The target was a phage ABA sandwich domain-containing protein from Planctomycetota.

Target sequence: MSLAFAIDQLYASGWEAIEPKDCQWFDDGRAFPSVHRVSEEFHIAGYTLVIKSVQLFDCYRAEWHDENGVATGAVVGSSECEAAVYALAQLRRNV

Starting minibinder: RKKAKKAKYRAHIVPPPGEENAYIIDLELEFDGERYSLTVYIPASPPGSLTVERVEVAEDDDDDNEAFATITITNDKGNTLELTVPFRRKR

Predicted complex (target, then binder):
Amino acid sequence: MSLAFAIDQLYASGWEAIEPKDCQWFDDGRAFPSVHRVSEEFHIAGYTLVIKSVQLFDCYRAEWHDENGVATGAVVGSSECEAAVYALAQLRRNV
Amino acid sequence: RKKAKKAKYRAHIVPPPGEENAYIIDLELEFDGERYSLTVYIPASPPGSLTVERVEVAEDDDDDNEAFATITITNDKGNTLELTVPFRRKR
């Protein structure tokens, strides 16, 4: 599972676990946000995050829409958590 | 969102270090006379080669410096997956 890659990307975007609410801990001791926490951070930034399975690729696609319902980004991960973390990293890189 | 336009691109697809069931796609794309490097991650999928079939770029209606690359990926069974990566235009 490539969760480590998603966490690397999230921290590279400047994300910090200052408030550990709704966070999980990776094997290397780094905190990372749960899907719920990621969804809240997207909402605060003015987006709605939707995660759906993509059966033909055995993955999860995280897509986010702006306040007008326009899809602004879409990334994939091997789990809902991985996809969510990677999506948040992408959002922060563009903000 | 403004109308999407095709972009010229080169894709290099490799597994990430220590990850045998995932792919990193390094895209070099050219849009409107400017060059960009984007990285796309594809997690584990059924065995087979992946190909970047198409890259299209659309600009944001409200912020001319905000753009979105839509990347269409095809596996060797002909299934497609579309990803969208936001990036900022160069000045």

All structures and effects on binding described here were predicted by a model, not measured in a laboratory.

The first round put tyrosine in place of Pro46, a binder loop residue that lay against target Phe57. The variant ranked lower, so the starting design remained the incumbent. Tyrosine still met Phe57, and binder Ser45 gained a hydrogen bond to the backbone of target Asp58, so the contacts did not explain the loss.

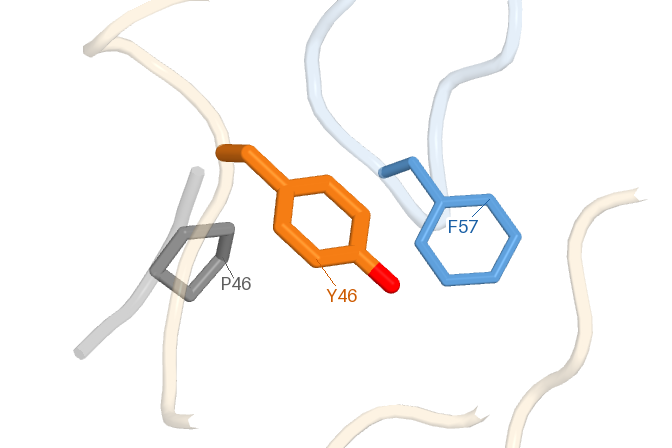
Tyrosine in place of Pro46 beside target Phe57, with the old side chain gray, the new one orange and the target blue. These views use one predicted model apiece and draw its polar contacts as dashes; the text follows the consensus of the predictions, so the two can differ.

Round two combined phenylalanine in place of Tyr41 with arginine in place of Pro86. The tyrosine had touched target Ser2, Phe5 and Tyr86, and the proline target Trp64 and Asn94. The pair came out behind in the prediction. The binder could not be placed reliably, and neither mutation could be singled out.

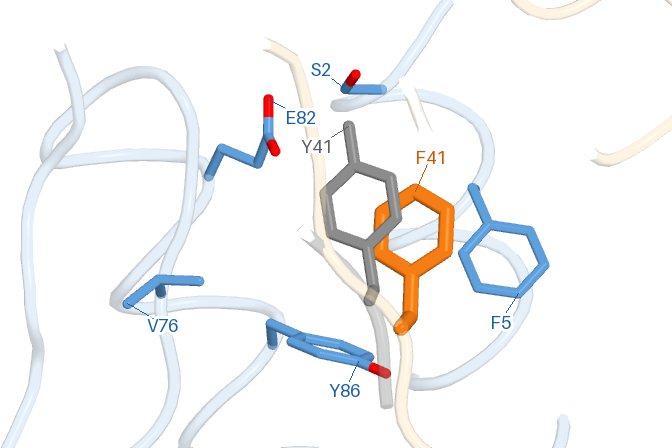
Phenylalanine in place of Tyr41, near target Ser2, Phe5 and Tyr86.

Next came glutamine in place of Arg1, which hydrogen-bonded to the backbone of target Ala71, and histidine in place of Phe87, which grazed target Asn94. The calculation strongly disfavored this variant. Its modelled complex was too uncertain to show why.

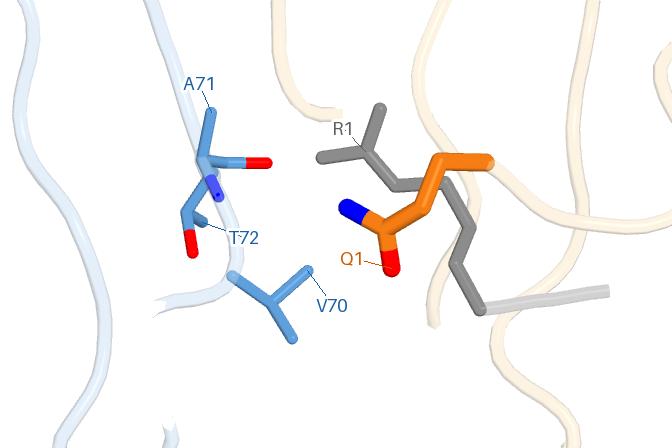
Glutamine in place of Arg1, near target Val70, Ala71 and Thr72.

Round four tried isoleucine in place of Leu81, a strand residue resting on target Phe57 and Val76, with alanine in place of the peripheral Phe87. It ranked lower. No dependable binding arrangement emerged, so the cause stayed open.

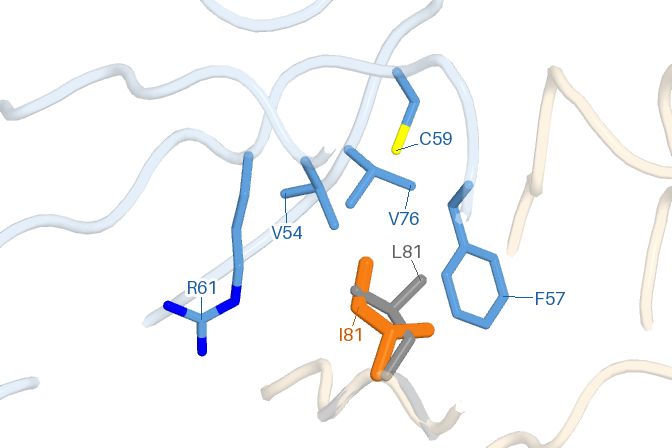
Isoleucine in place of Leu81, near target Val54, Phe57 and Val76.

Round five placed leucine at binder Ile24, which skimmed target Phe5, and histidine in place of Phe68, which leaned on target Thr72. The mutations were predicted to be tolerated but were not kept. Leucine settled against Phe5 while histidine nearly lost Thr72, so the effects may have cancelled.

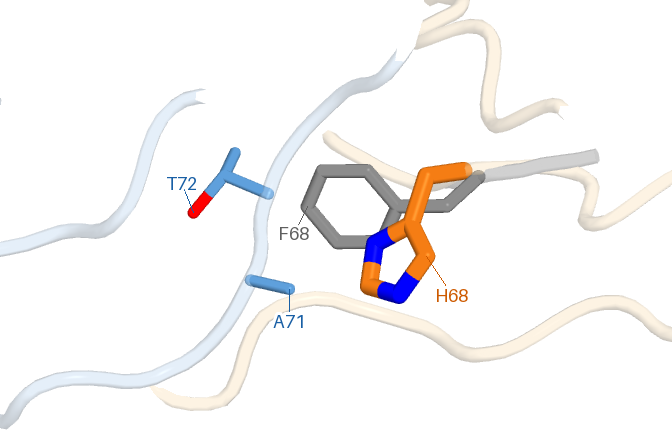
Histidine in place of Phe68, beside target Ala71 and Thr72.

Round six paired aspartate in place of Glu66, a hydrogen-bond partner of target Asn94, with alanine in place of Thr84, which touched target Gly73 and bonded backbone to backbone with Ala74. The ranking hardly moved, and the incumbent stayed. The shorter aspartate lost its hydrogen bond, suggesting that this bond was dispensable. Alanine kept both of threonine's contacts, which evidently needed no hydroxyl.

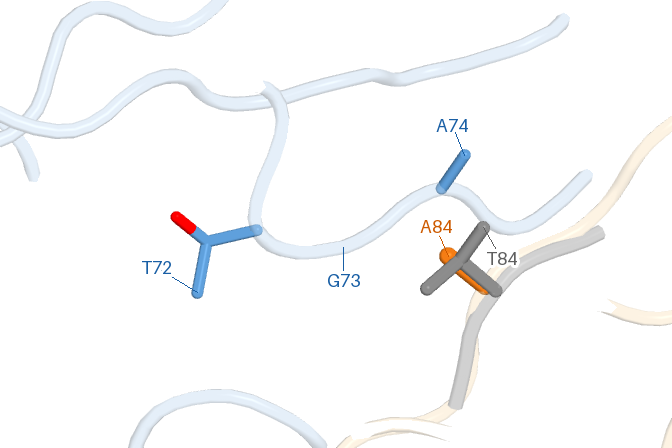
Alanine in place of Thr84, against target Gly73 and Ala74.

Round seven returned to the loop against target Phe57, with serine in place of Pro46. This design was predicted to bind better and became the incumbent. Serine kept the Phe57 contact. Elsewhere, binder Asn21 and Ala22 reached target Met1, while binder Tyr41 left target Ser2. Binder Ser45 bonded to target Asp58, but it had done so with tyrosine too, so that bond alone could not explain the gain. Perhaps a small, flexible residue suited this loop better than a rigid or bulky one.

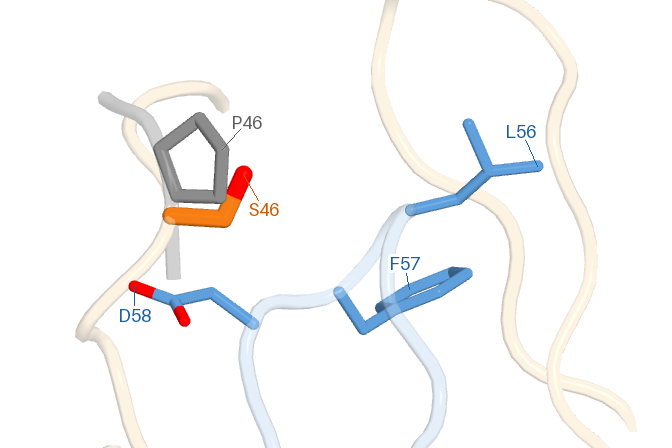
Serine in place of Pro46, near target Leu56, Phe57 and Asp58.

Round eight introduced lysine in place of Glu66, bonded to target Asn94, and methionine in place of Thr84, beside target Gly73 and Ala74. The pair came out ahead in the prediction and was carried forward. Methionine preserved the backbone bond and stretched along the target from Ala71 to Ala74, whereas lysine only brushed Asn94 and the recently gained contacts with target Met1 disappeared. The long nonpolar side chain plausibly helped by covering more of the strand, though its effect was not isolated.

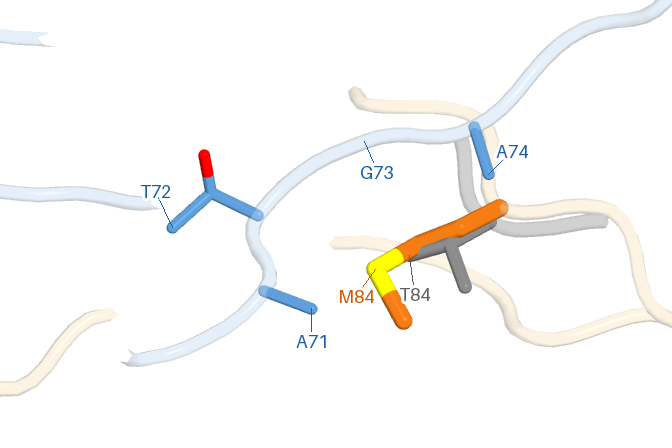
Methionine in place of Thr84, alongside target Ala71 through Ala74.

Round nine tested proline in place of Ser45, at the fringe of target Phe57, and lysine in place of Asn75, which sat against that ring. The variant was disfavored by the calculation. Proline met target Asp58 and lysine retained Phe57. A stiffened loop or a charge beside the ring might have been responsible.

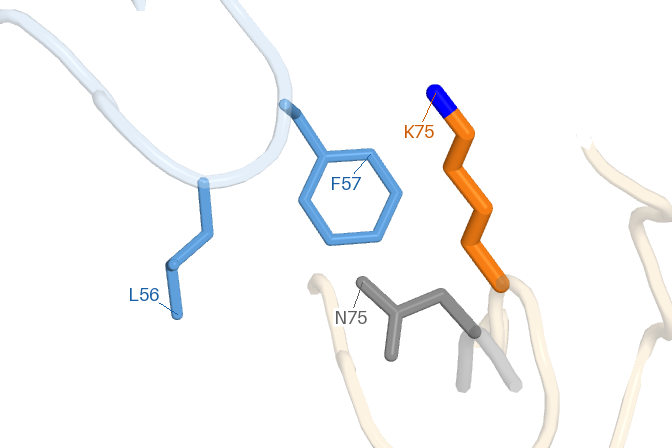
Lysine in place of Asn75, near target Leu56 and Phe57.

Round ten brought isoleucine in place of Glu20, a loop residue touching target Met1, and leucine in place of Thr80, which grazed target Phe57. The design ranked level with the incumbent and was set aside. Isoleucine formed backbone hydrogen bonds with target Met1 and Ser2 to no evident benefit, and leucine remained marginal.

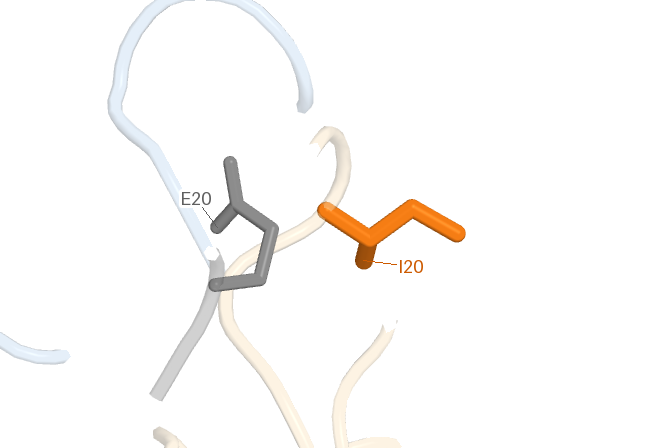
Isoleucine in place of Glu20, with no target residue near enough to draw.

In round eleven, tryptophan in place of Glu20, beside target Met1, accompanied threonine in place of Met84, which covered target Ala71 through Ala74. Predicted binding was far worse. Tryptophan touched target Met1 and Phe5, but threonine kept only Gly73 and the backbone bond, and binder Leu81 lost target Val54. This fitted the idea that methionine's reach mattered, although the bulky tryptophan could also have done harm.

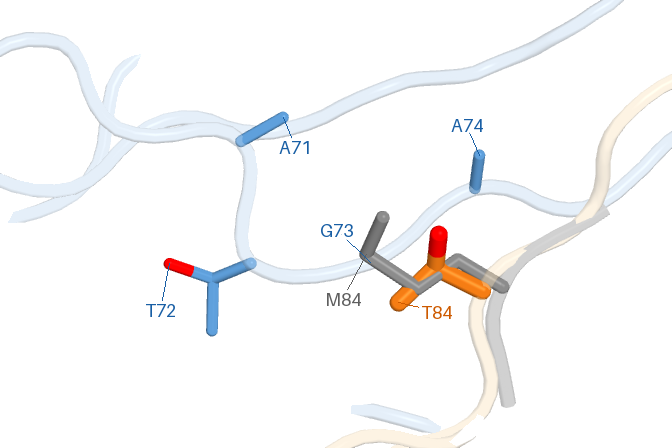
Threonine in place of Met84, alongside target Ala71 through Ala74.

Round twelve used valine in place of Ala22, which had no stable target contact, and phenylalanine in place of Tyr41, which lay against target Phe5 and Tyr86. The calculation favored the pair, making this the incumbent. Valine reached target Ser2 and Phe5, phenylalanine added target Gln9, and binder Ile24 closed onto Phe5. Together they probably formed a better hydrophobic patch against the target's helices.

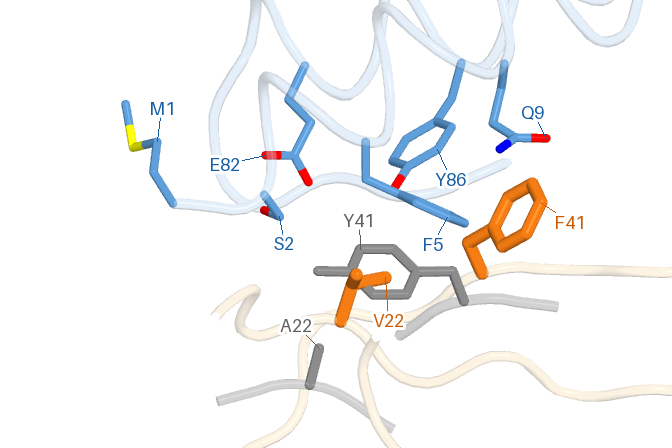
Valine in place of Ala22 and phenylalanine in place of Tyr41, near target Ser2, Phe5, Gln9 and Tyr86.

Round thirteen put methionine in place of Ile73, which scarcely reached target Phe57, and tryptophan in place of Asn75, which rested on it. The design ranked far lower. Its placement was unreliable, so crowding around Phe57 was only a possible explanation.

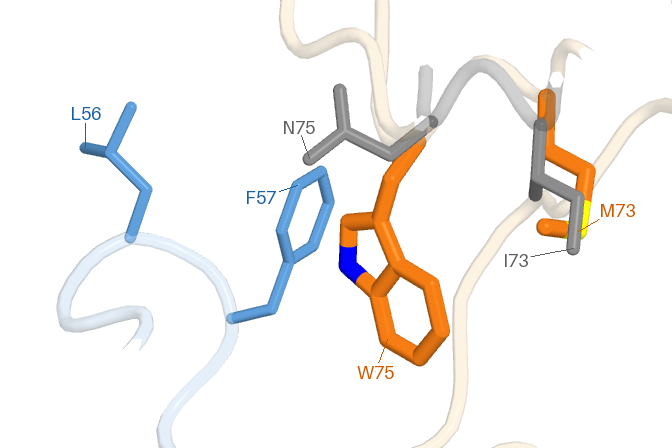
Methionine in place of Ile73 and tryptophan in place of Asn75, near target Leu56 and Phe57.

Round fourteen tested glycine in place of Pro43, whose ring lay across target Val76, Gly77 and Ser78. This single mutation was predicted to be severely damaging. Glycine made backbone hydrogen bonds with Val76 and Ser78, and binder Pro16 reached target Phe5, but these did not compensate. Proline's nonpolar surface and rigidity were probably worth more.

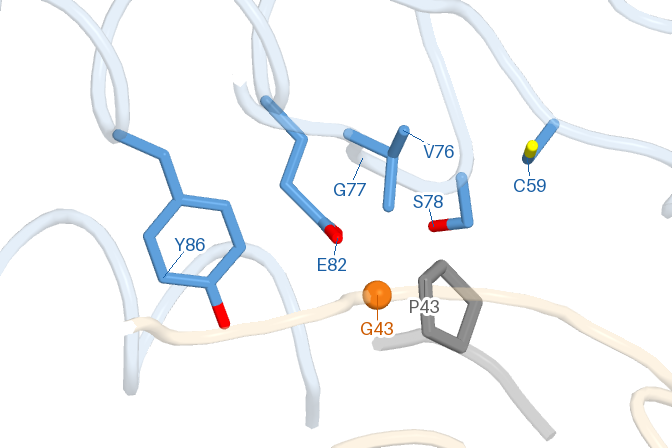
Glycine in place of Pro43, near target Val76, Gly77 and Ser78.

Round fifteen coupled asparagine in place of Lys2, which had no lasting target contact, with lysine in place of Asn75, against target Phe57. The variant came out behind in the prediction. Position 2 remained unengaged, lysine kept Phe57, and binder Ile24 lost target Phe5. Asn75 had now been replaced in three losing pairs, suggesting that its compact, neutral side chain suited the site.

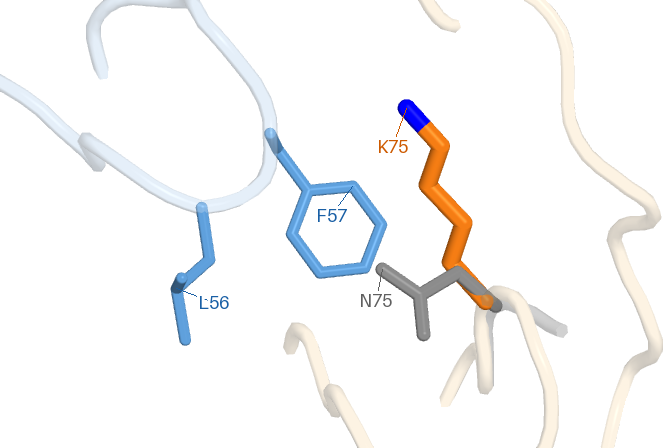
Lysine in place of Asn75, beside target Leu56 and Phe57.

Round sixteen tried leucine in place of Val40, which had no steady target partner, and tyrosine in place of Phe68, on target Thr72. The calculation showed no clear preference, and the incumbent stood. Leucine stayed off the target and tyrosine kept Thr72, so the extra hydroxyl seemed to matter little.

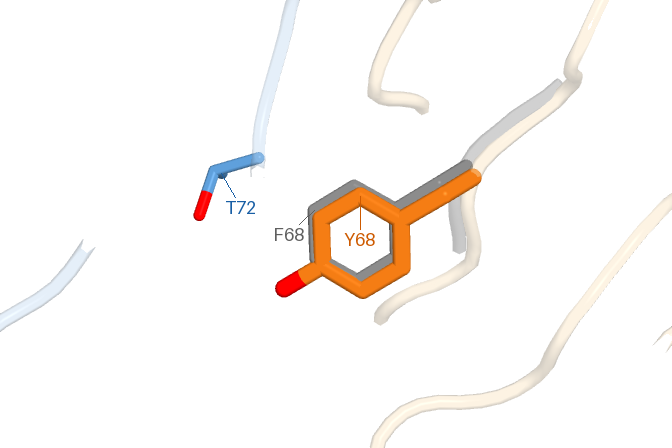
Tyrosine in place of Phe68, beside target Thr72.

Round seventeen isolated arginine in place of Pro86, the strand residue nestled against target Trp64 and Asn94. It was predicted to bind worse. Arginine and binder Lys66 each gained a hydrogen bond with Asn94, but the Trp64 contact vanished, and binder Asp62 approached the like-charged target Asp66. Losing proline's fit against the aromatic ring, perhaps along with that repulsion, probably outweighed the new bonds.

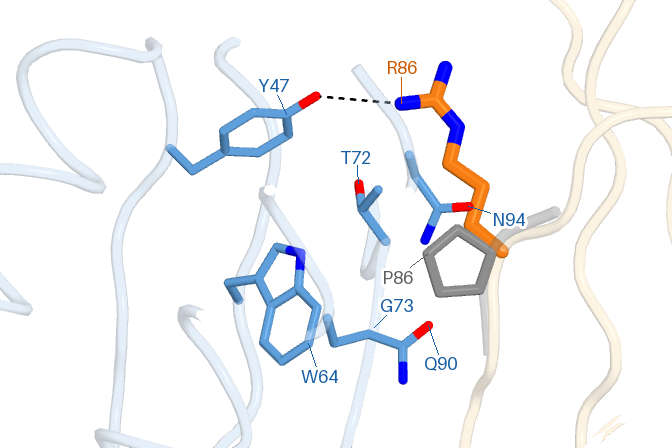
Arginine in place of Pro86, near target Trp64, Gln90 and Asn94.

Round eighteen put serine in place of Arg1, which bonded to the backbone of target Ala71. The mutation was predicted to be tolerated, though it was not adopted. Serine made no stable contact, so the bond appeared expendable. By inference, the loss in round three may have owed more to the histidine at binder position 87.

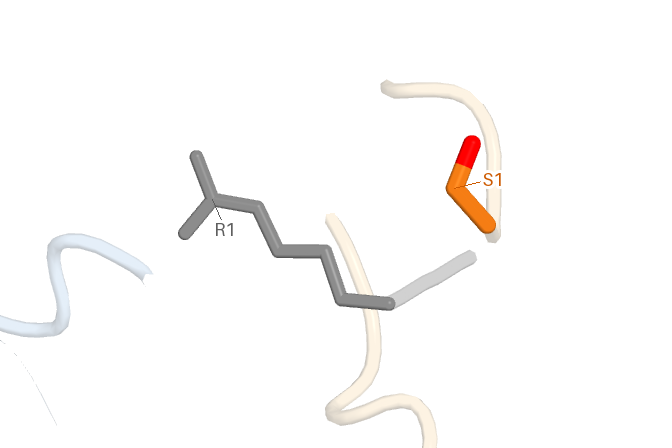
Serine in place of Arg1, with no target residue close enough to show.

Round nineteen combined leucine in place of Glu20, which loosely bordered target Met1, Ser2, Ala4 and Phe5, with valine in place of Phe87, at the edge of target Asn94. The design ranked lower. Leucine met Phe5 while binder Ile24 lost it, the new valine made no steady contact, and binder Val85 reached target Gln90. Every pair that replaced Phe87 had lost, hinting at a role its slight target contact did not explain.

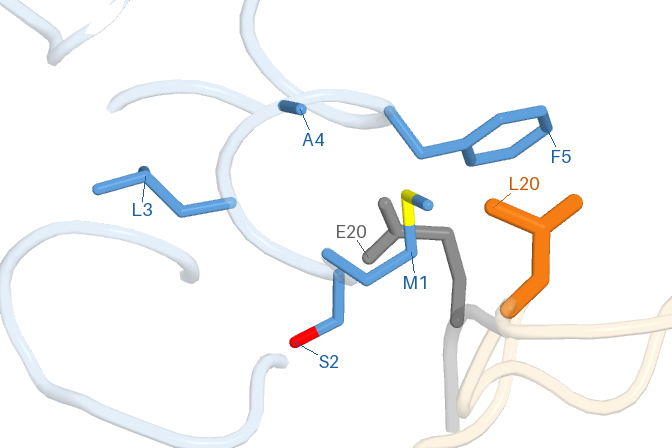
Leucine in place of Glu20, near target Met1 through Phe5.

The best design overall was the incumbent from round twelve, which carried Val22, Phe41, Ser46, Lys66 and Met84. It ranked far higher than the start, and its interface was predicted with confidence.

Final sequence: RKKAKKAKYRAHIVPPPGEENVYIIDLELEFDGERYSLTVFIPASSPGSLTVERVEVAEDDDDDNKAFATITITNDKGNTLELMVPFRRKR

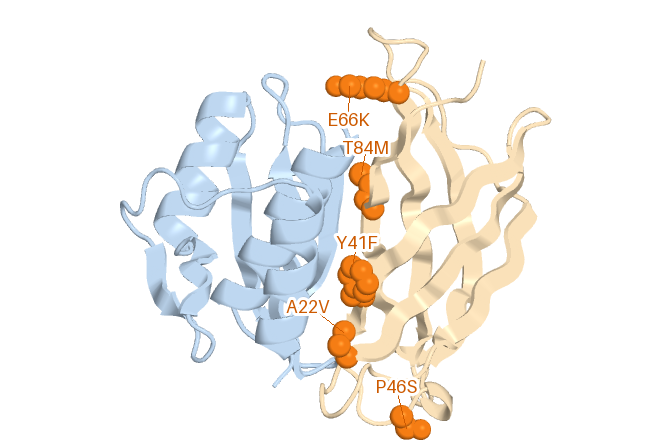
The final complex, with the target pale blue, the binder pale orange and side chains that differ from the start as orange spheres.

For this target, the predictions favored well-fitted, largely nonpolar contacts over additional hydrogen bonds. Along the target's strands, binder Leu81 and Leu83 covered target Val76, and binder Met84 combined a long side chain with backbone pairing to target Ala74. Single mutations supported proline at binder position 43, over target Val76 through Ser78, and at position 86, against target Trp64. Around target Phe5, the preferred binder offered the hydrophobic group of Val22, Ile24 and Phe41. Around target Phe57, it offered the compact, neutral Ser46 and Asn75. The evidence for binder positions 22, 41, 75, 81 and 84 came only from paired mutations, and Leu83 was never varied.

The predictions argued against glycine at binder position 43, tyrosine at 46 and arginine at 86. Less certainly, they also disfavored lysine or tryptophan at 75, shortening Met84 to threonine, and replacing Phe87.